Researcher: The target is a DUF4286 family protein from the Bacteroidota/Chlorobiota group.

Target sequence: MTIYEVTINIQQDAATEYEAWLREHIGQMLQLQGFLSATWTTAEEAEGGTVTHCVHYFLRDRDALQHYFLHHAEAMRQEGVRLFGGKFTATRRVLNVKEQW

Starting nanobody, numbered sequentially along the chain: EVQLAESGGGLVEPGGSLRLSCAASGRISFILSMGWGRQAPGKQRELVATIIGGSLTKYVDSVKGRFTISRDNAKNTVYLQMNSLKPEDTAVYYCNADALLESGRFEDSWGQGTQVTVSS

A model of the two together, with the target as the first chain:
């Protein structure tokens, strides 16, 4: 099982609108092949003028994530950039699940 | 890290052609996209052409029909064929790659740039 981690810092003046969009966006991601579930978190610490979101998408395997990048990722990322470009930053990481308890 | 090695820039007359190339190297697991941006003096860098997944191409309107991006997946090399060049195409052209590294991190990298000058 593979985790696709997306960490977003969004400017405060767009935070409410971004949250509503992100909720819808996560739902759309979970309809894609190989996406099993997602965990959506926010940071407790206040940073001057930004809100931090972190989404962990759980995928069946590494090949499912590669399929997402080949077939869907551009379209999914472009919507966020079109609507909120200049107001957010994002970092991405791939994690491999070693164990769950 | 991703290393990008650009070549093919130069001086050309209006209406002429140039072919840029860029090879990506490093500890790369998967290249999500490769592309070209350009920066004219006093202007912001703009993304000019992108190839995603090895086949899906996008262009800025000002170069459509004149520029063609292509990629050799076996060599991790992207090309920009620039035809019908105009003085307003004069800029430093930068190679871009968005890659997943073997470490599991993503890196959006830019090359050092190659000068393209269109002048008579």
């Amino acid at each position: 099982m593979t985790i696709y981690e997306v960490t977003i810092n969004i400017q405060q003046d767009a935070a409410t609108e971004y949250e509503a969009w992100l909720r819808e966006h996560i739902g759309q991601m979970l309809q894609l092949q190989g996406f099993l579930s997602a965990t959506w978190t926010t940071a407790e610490e206040a940073e001057g003028g930004t809100v931090t979101h972190c989404v962990h998408y759980f995928l069946r395997d590494r090949d499912a994530l590669q399929h997402y990048f080949l077939h869907h990722a551009e379209a999914m990322r472009q919507e966020g950039v079109r609507l909120f470009g200049g107001k957010f930053t994002a970092t991405r990481r791939v994690l491999n699940v070693k164990e769950q308890w | 890290e991703v290393q990008l090695a650009e070549s093919g820039g130069g001086l050309v007359e209006p209406g002429g052609s140039l072919r840029l190339s860029c090879a990506a190297s490093g500890r790369i697991s998967f290249i999500l996209s490769m592309g070209w941006g350009r920066q004219a003096p006093g202007k912001q860098r703009e993304l000019v052409a992108t190839i995603i997944g090895g086949s899906l191409t996008k262009y800025v309107d000002s170069v459509k029909g004149r520029f063609t991006i292509s990629r050799d997946n076996a060599k991790n090399t992207v090309y920009l064929q620039m035809n019908s060049l105009k003085p307003e195409d004069t800029a430093v052209y930068y190679c871009n790659a968005d890659a997943l590294l073997e470490s599991g991190r993503f890196e959006d990298s830019w090359g050092q740039g190659t000068q393209v000058t269109v002048s008579s």

Modeller: Every structure and binding outcome here is a prediction, and none is measured.

Researcher: What is the expected affinity change for the nanobody mutant S29R+D98Q?

Modeller: A decrease, with no reliable pose. In the starting design, our incumbent, Ser29 in CDR1 hydrogen-bonds to target Arg62, and Asp98 in CDR3 forms salt bridges with target Arg77 and Arg92. Adding a positive charge and removing a negative one plausibly suits these arginines poorly.

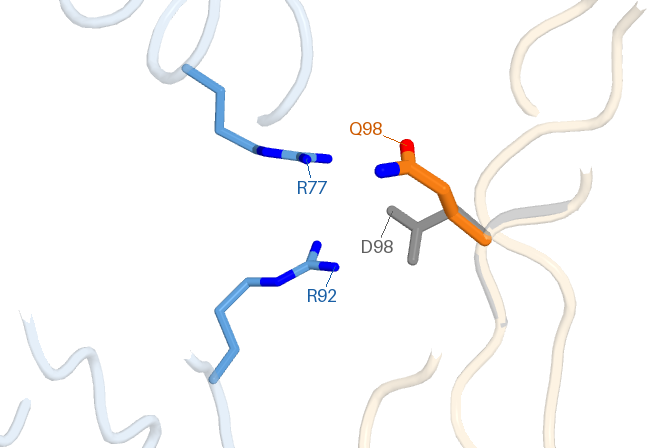
D98Q laid onto the earlier pose near Arg77 and Arg92, with the old side chain gray, the new orange and target residues blue. Each close-up shows one of several predicted models, with close polar atoms joined by dashes; the description keeps to bonds found in a majority of the models.

Researcher: How would you characterise the modelled impact of L32Y+G54E on the bound state?

Modeller: It is destabilised. The incumbent's Leu32, in CDR1, rests against target Phe69, while Gly54 in CDR2 makes no lasting contact. Both gain bulk, and Glu54 adds charge, but the mutant's placement is too uncertain to show which matters.

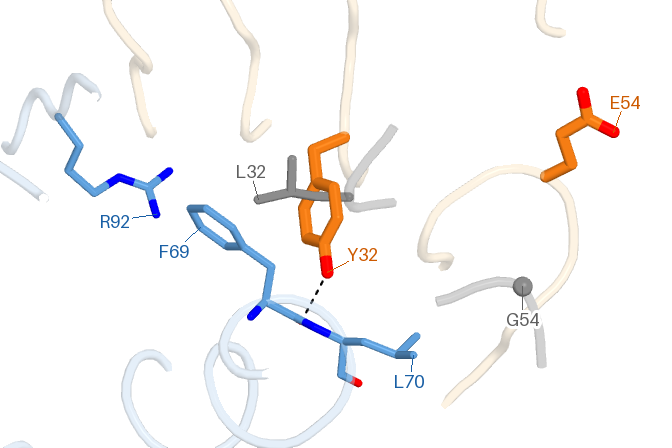
L32Y+G54E with target Phe69, Leu70 and Arg92.

Researcher: Is D98N+L100I+G104S predicted to improve binding?

Modeller: No, it makes binding worse, and no dependable pose emerges. In the incumbent's CDR3, Leu100 lies against target Val94, and Gly104 hydrogen-bonds to that valine, backbone to backbone. The substitutions could disturb this arrangement while also removing the charge behind Asp98's salt bridges.

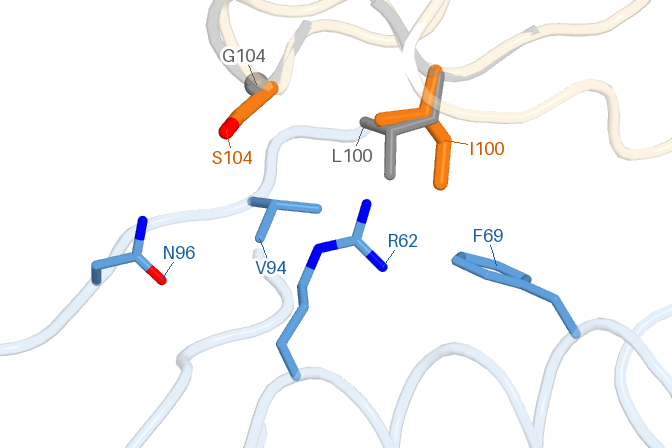
L100I+G104S laid onto the earlier pose, with target Arg62, Phe69, Val94 and Asn96.

Researcher: With D98R+D108E, would predicted binding suffer?

Modeller: No, it would hold about steady, but in a different pose. The nanobody's Arg98 leaves Asp98's partners, pairing with target Glu79 and lying against target Arg82 despite their like charges. CDR3 position 108 has no stable contact either way. This says little about whether arginine suits the original site, and the incumbent stays.

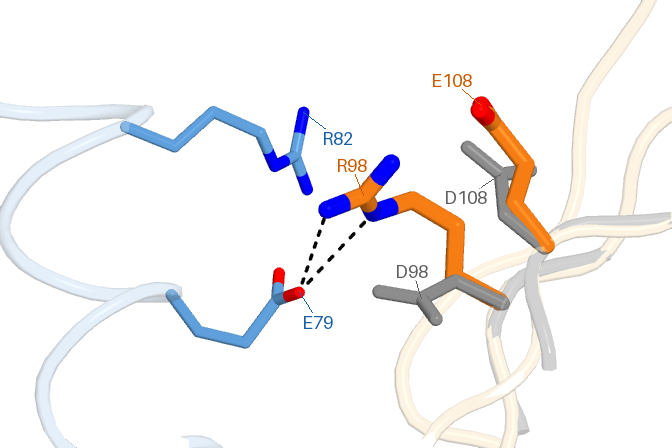
D98R+D108E with target Glu79 and Arg82, the old binder laid onto the new pose.

Researcher: What affinity change is expected from F30I+F106H?

Modeller: A drop, without a trustworthy pose. The incumbent's Phe30, in CDR1, covers target Gln66, Phe69 and Leu70. Its Phe106, in CDR3, nestles among target Tyr4, Phe69, Arg92, Arg93 and Val94. Isoleucine lacks the flat ring and histidine is smaller and more polar, so packing around Phe69 probably weakens.

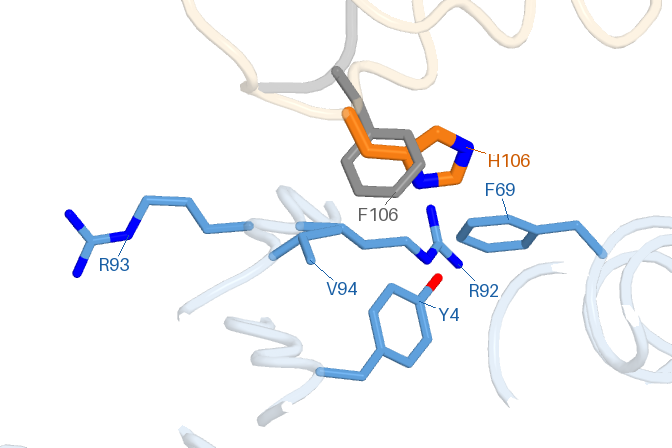
F106H with target Tyr4, Phe69, Arg92, Arg93 and Val94.

Researcher: What does L32W+K58Y do to the modelled bound state?

Modeller: It destabilises it, leaving the pose unresolved. Tyrosine cannot reproduce the salt bridge from CDR2's Lys58 to target Glu74, and tryptophan needs much more room than Leu32 beside target Phe69. Either could be responsible.

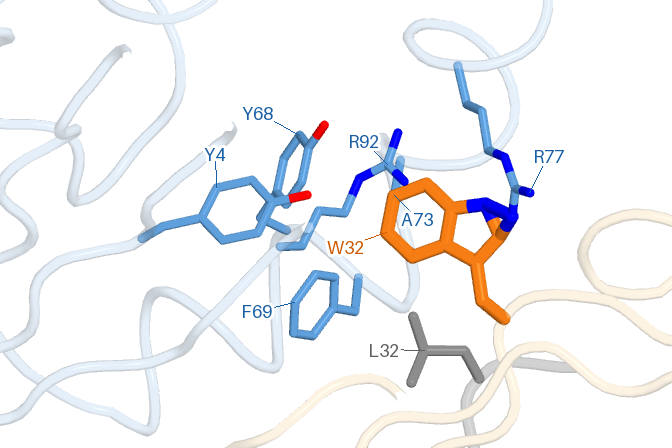
L32W with target Tyr4, Tyr68, Phe69, Ala73, Arg77 and Arg92.

Researcher: Does S29Y+F30Y+I52K improve predicted binding?

Modeller: No, it worsens it. The incumbent's Ile52, in CDR2, leans on target Glu74. Lysine could in principle pair with that acid, but there is no credible pose to show it. The mutant also replaces the serine that bonds to target Arg62 and adds a hydroxyl to Phe30's largely nonpolar contact.

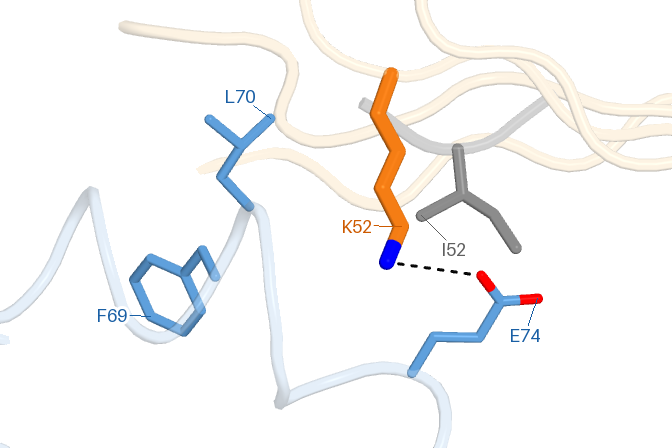
I52K with target Phe69, Leu70 and Glu74.

Researcher: Would binding be expected to suffer with L32V+F106Y?

Modeller: Yes, and the nanobody finds no settled position. Valine has less reach than Leu32 toward target Phe69, while Tyr106 needs space and a partner for its hydroxyl. Though conservative, both substitutions alter residues touching Phe69, which may explain the sensitivity.

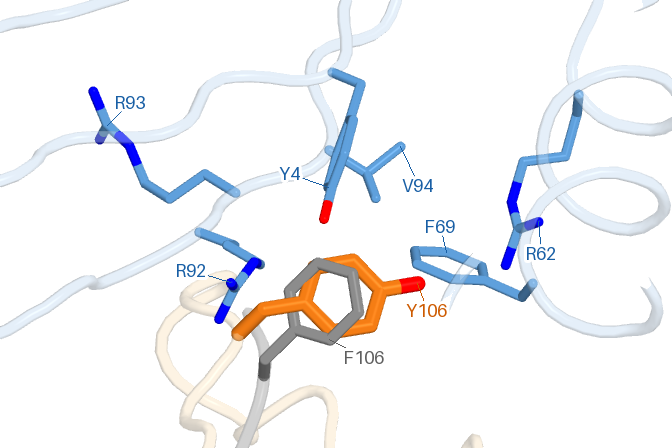
F106Y with target Tyr4, Arg62, Phe69, Arg92, Arg93 and Val94.

Researcher: What is the expected affinity change for I52L+G53R?

Modeller: A decrease. Leucine reshapes the side chain lying against target Glu74, and a long, charged arginine replaces CDR2's Gly53, which only grazes target Leu70. Crowding is possible, but the pose is too uncertain to confirm it.

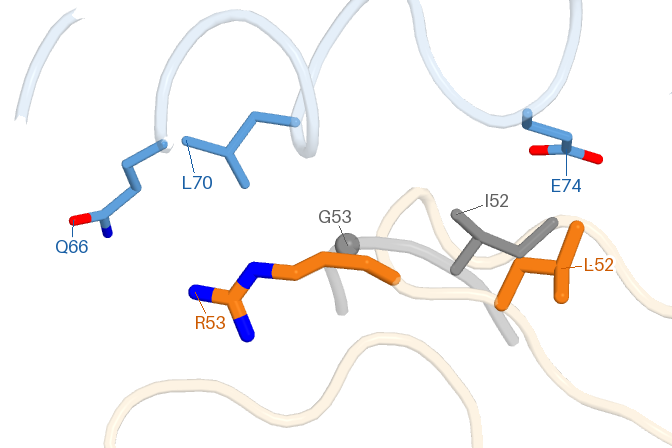
I52L+G53R with target Gln66, Leu70 and Glu74.

Researcher: How would you characterise the bound state predicted for L32Y+G53Y?

Modeller: Destabilised, with no convincing pose. Rings replace the nanobody's leucine beside target Phe69 and its glycine near target Leu70. Both mutants with Tyr32 so far also replace a CDR2 glycine, so the losses cannot be pinned on Tyr32.

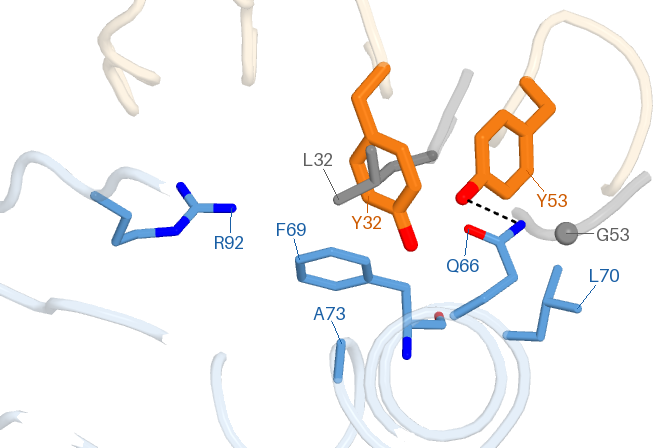
L32Y+G53Y with target Gln66, Phe69, Leu70, Ala73 and Arg92.

Researcher: Is binding predicted to improve with L32D+G53S+D98T?

Modeller: No, it gets worse, and the pose is indeterminate. Aspartate offers target Phe69 little nonpolar surface, threonine lacks Asp98's charge for the target arginines, and Gly53 again gains a side chain. Their effects cannot be separated.

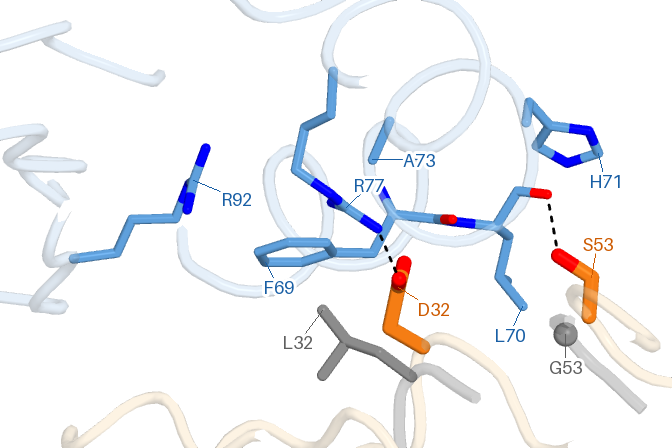
L32D+G53S with target Phe69, Leu70, His71, Ala73, Arg77 and Arg92.

Researcher: If L100F+F106K were made, would modelled binding suffer?

Modeller: Yes, with no reliable docking. Phenylalanine enlarges the side chain meeting target Val94. Lysine gives up Phe106's ring and would bring positive charge near target Arg92 and Arg93, a likely mismatch. The starting design remains the incumbent.

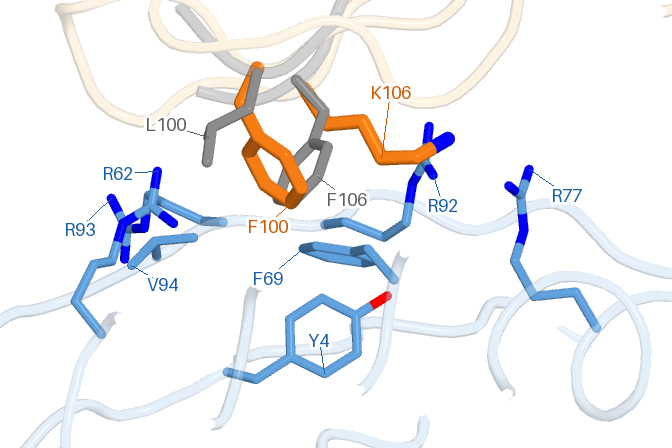
L100F+F106K laid onto the earlier pose, with target Tyr4, Arg62, Phe69, Arg77, Arg92, Arg93 and Val94.

Researcher: What affinity change is expected for L32E+R105W?

Modeller: A large increase, making this the incumbent. Glu32 keeps leucine's contact with target Phe69 and adds salt bridges to target Arg77 and Arg92, its length apparently letting it do both. In CDR3, Arg105 has no persistent contact, whereas Trp105 lies against target Arg93. The nanobody's Phe106 loses its packing with Tyr4 and Arg93 but gains a backbone-to-backbone hydrogen bond with Arg92. Both substitutions make the nanobody less positive opposite these arginines, so either or both may drive the gain.

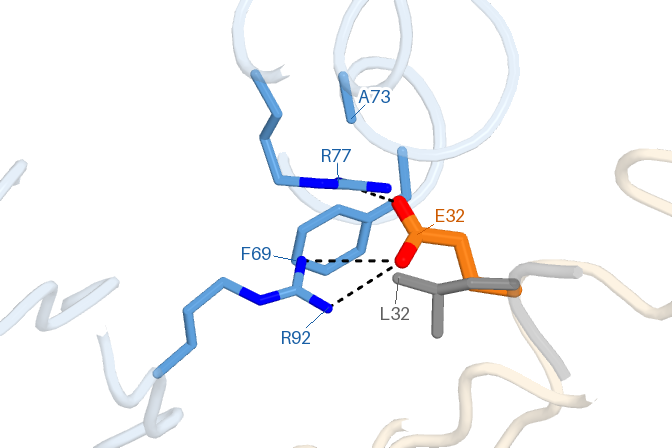
L32E with target Phe69, Ala73, Arg77 and Arg92.

Researcher: How does S55G+L56I affect the modelled bound state?

Modeller: It stabilises it, so both substitutions join the incumbent. Neither CDR2 position touches the target consistently before or after, so the contacts do not explain the gain. Glycine's backbone freedom or isoleucine's branching might favor a useful loop shape, but that is conjecture.

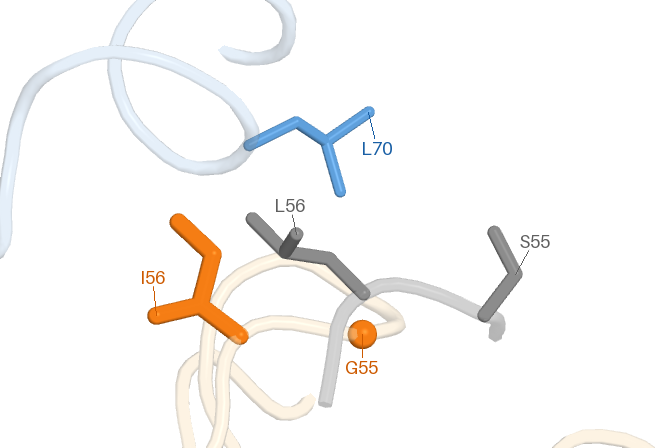
S55G+L56I with target Leu70.

Researcher: Does E32Y+T57I+W105Y improve predicted binding?

Modeller: Yes, greatly, and it becomes the incumbent. Tyr32 gives up glutamate's salt bridges but lies against target Phe69, Ala73 and Arg77, and hydrogen-bonds to the side chain and backbone of target Glu74. Tyr105 keeps tryptophan's contact with target Arg93, adds a hydrogen bond to it and reaches target Thr91. Tyrosine's combination of ring and hydroxyl seems to suit both partly polar surfaces.

CDR2 position 57 makes no sustained contact either way, yet the nanobody's Gly54 gains a backbone-to-backbone hydrogen bond with Leu70, and its Ile56 now meets Glu74. Its Asp98 loses the bridge to Arg92. No substitution can take sole credit, but Tyr32 evidently fits in this context, where Gly53 and Gly54 are intact.

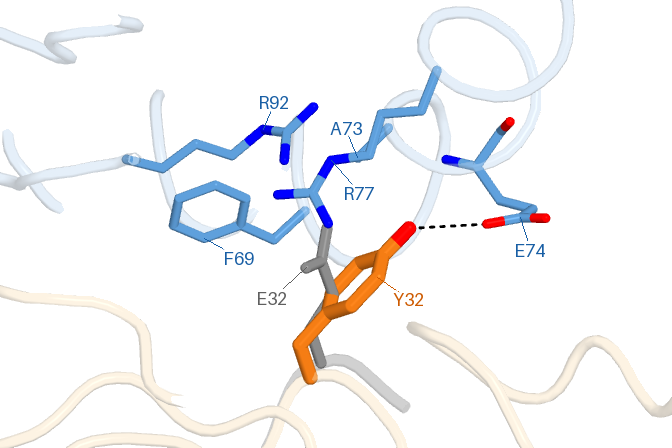
E32Y with target Phe69, Ala73, Glu74, Arg77 and Arg92.

Researcher: With I52Y+G104E+Y105W, would predicted binding suffer?

Modeller: Yes, so the incumbent stays. Tyr52 touches target Glu74 as isoleucine does. Glu104 keeps the backbone bond to target Val94, packs against it and adds a salt bridge to target Arg62. However, Trp105, lying against target Arg92 and Arg93, lacks tyrosine's hydrogen bond and Thr91 contact. The nanobody also loses Tyr32's bond to the Glu74 side chain and Gly54's bond to Leu70. These losses seem to outweigh the new salt bridge.

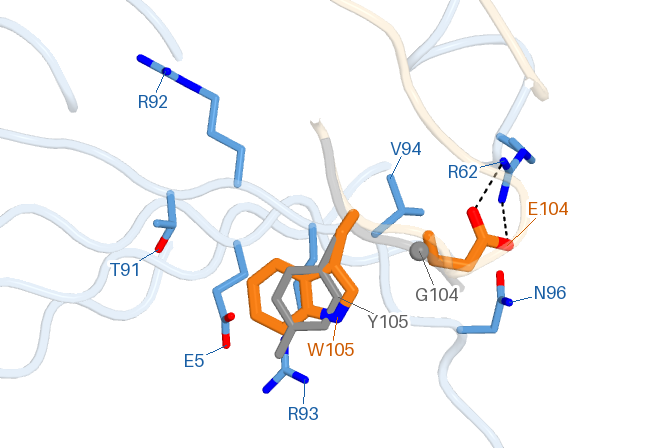
G104E+Y105W with target Glu5, Arg62, Thr91, Arg92, Arg93, Val94 and Asn96.

Researcher: Which design is best overall?

Modeller: The one carrying L32Y+S55G+L56I+T57I+R105Y relative to the start. It is predicted to bind far better, with a confidently modelled interface.

Final sequence: EVQLAESGGGLVEPGGSLRLSCAASGRISFIYSMGWGRQAPGKQRELVATIIGGGIIKYVDSVKGRFTISRDNAKNTVYLQMNSLKPEDTAVYYCNADALLESGYFEDSWGQGTQVTVSS

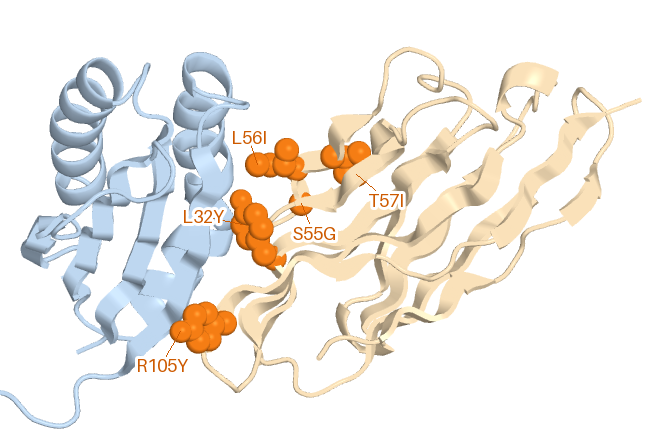
The final complex, target pale blue and nanobody pale orange, with side chains that differ from the start as orange spheres.

Researcher: What does this target want from a binder?

Modeller: The predictions favor aromatic packing around target Phe69, supplied by the nanobody's Phe30, Tyr32 and Phe106, with Tyr32 also hydrogen-bonding to target Glu74. That glutamate is flanked by the nanobody's nonpolar Ile52 and Ile56 and paired with its Lys58. The nanobody's Gly54 bonds to the backbone of Leu70, and its acidic Asp98 pairs with Arg77.

Along the target strand from Thr91 to Val94, they favor backbone hydrogen bonds from the nanobody's Gly104 and Phe106, Leu100 against Val94, and an aromatic at nanobody position 105 against Arg93, with tyrosine in the best design.

They argue against replacing the nanobody's Phe30, Ile52, Gly53, Gly54 or Phe106, neutralising Asp98, or trading hydrogen bonds for an extra salt bridge. Every mutant combines substitutions, so these preferences remain inferences, and a residue such as Tyr32 can appear in both losing and winning designs.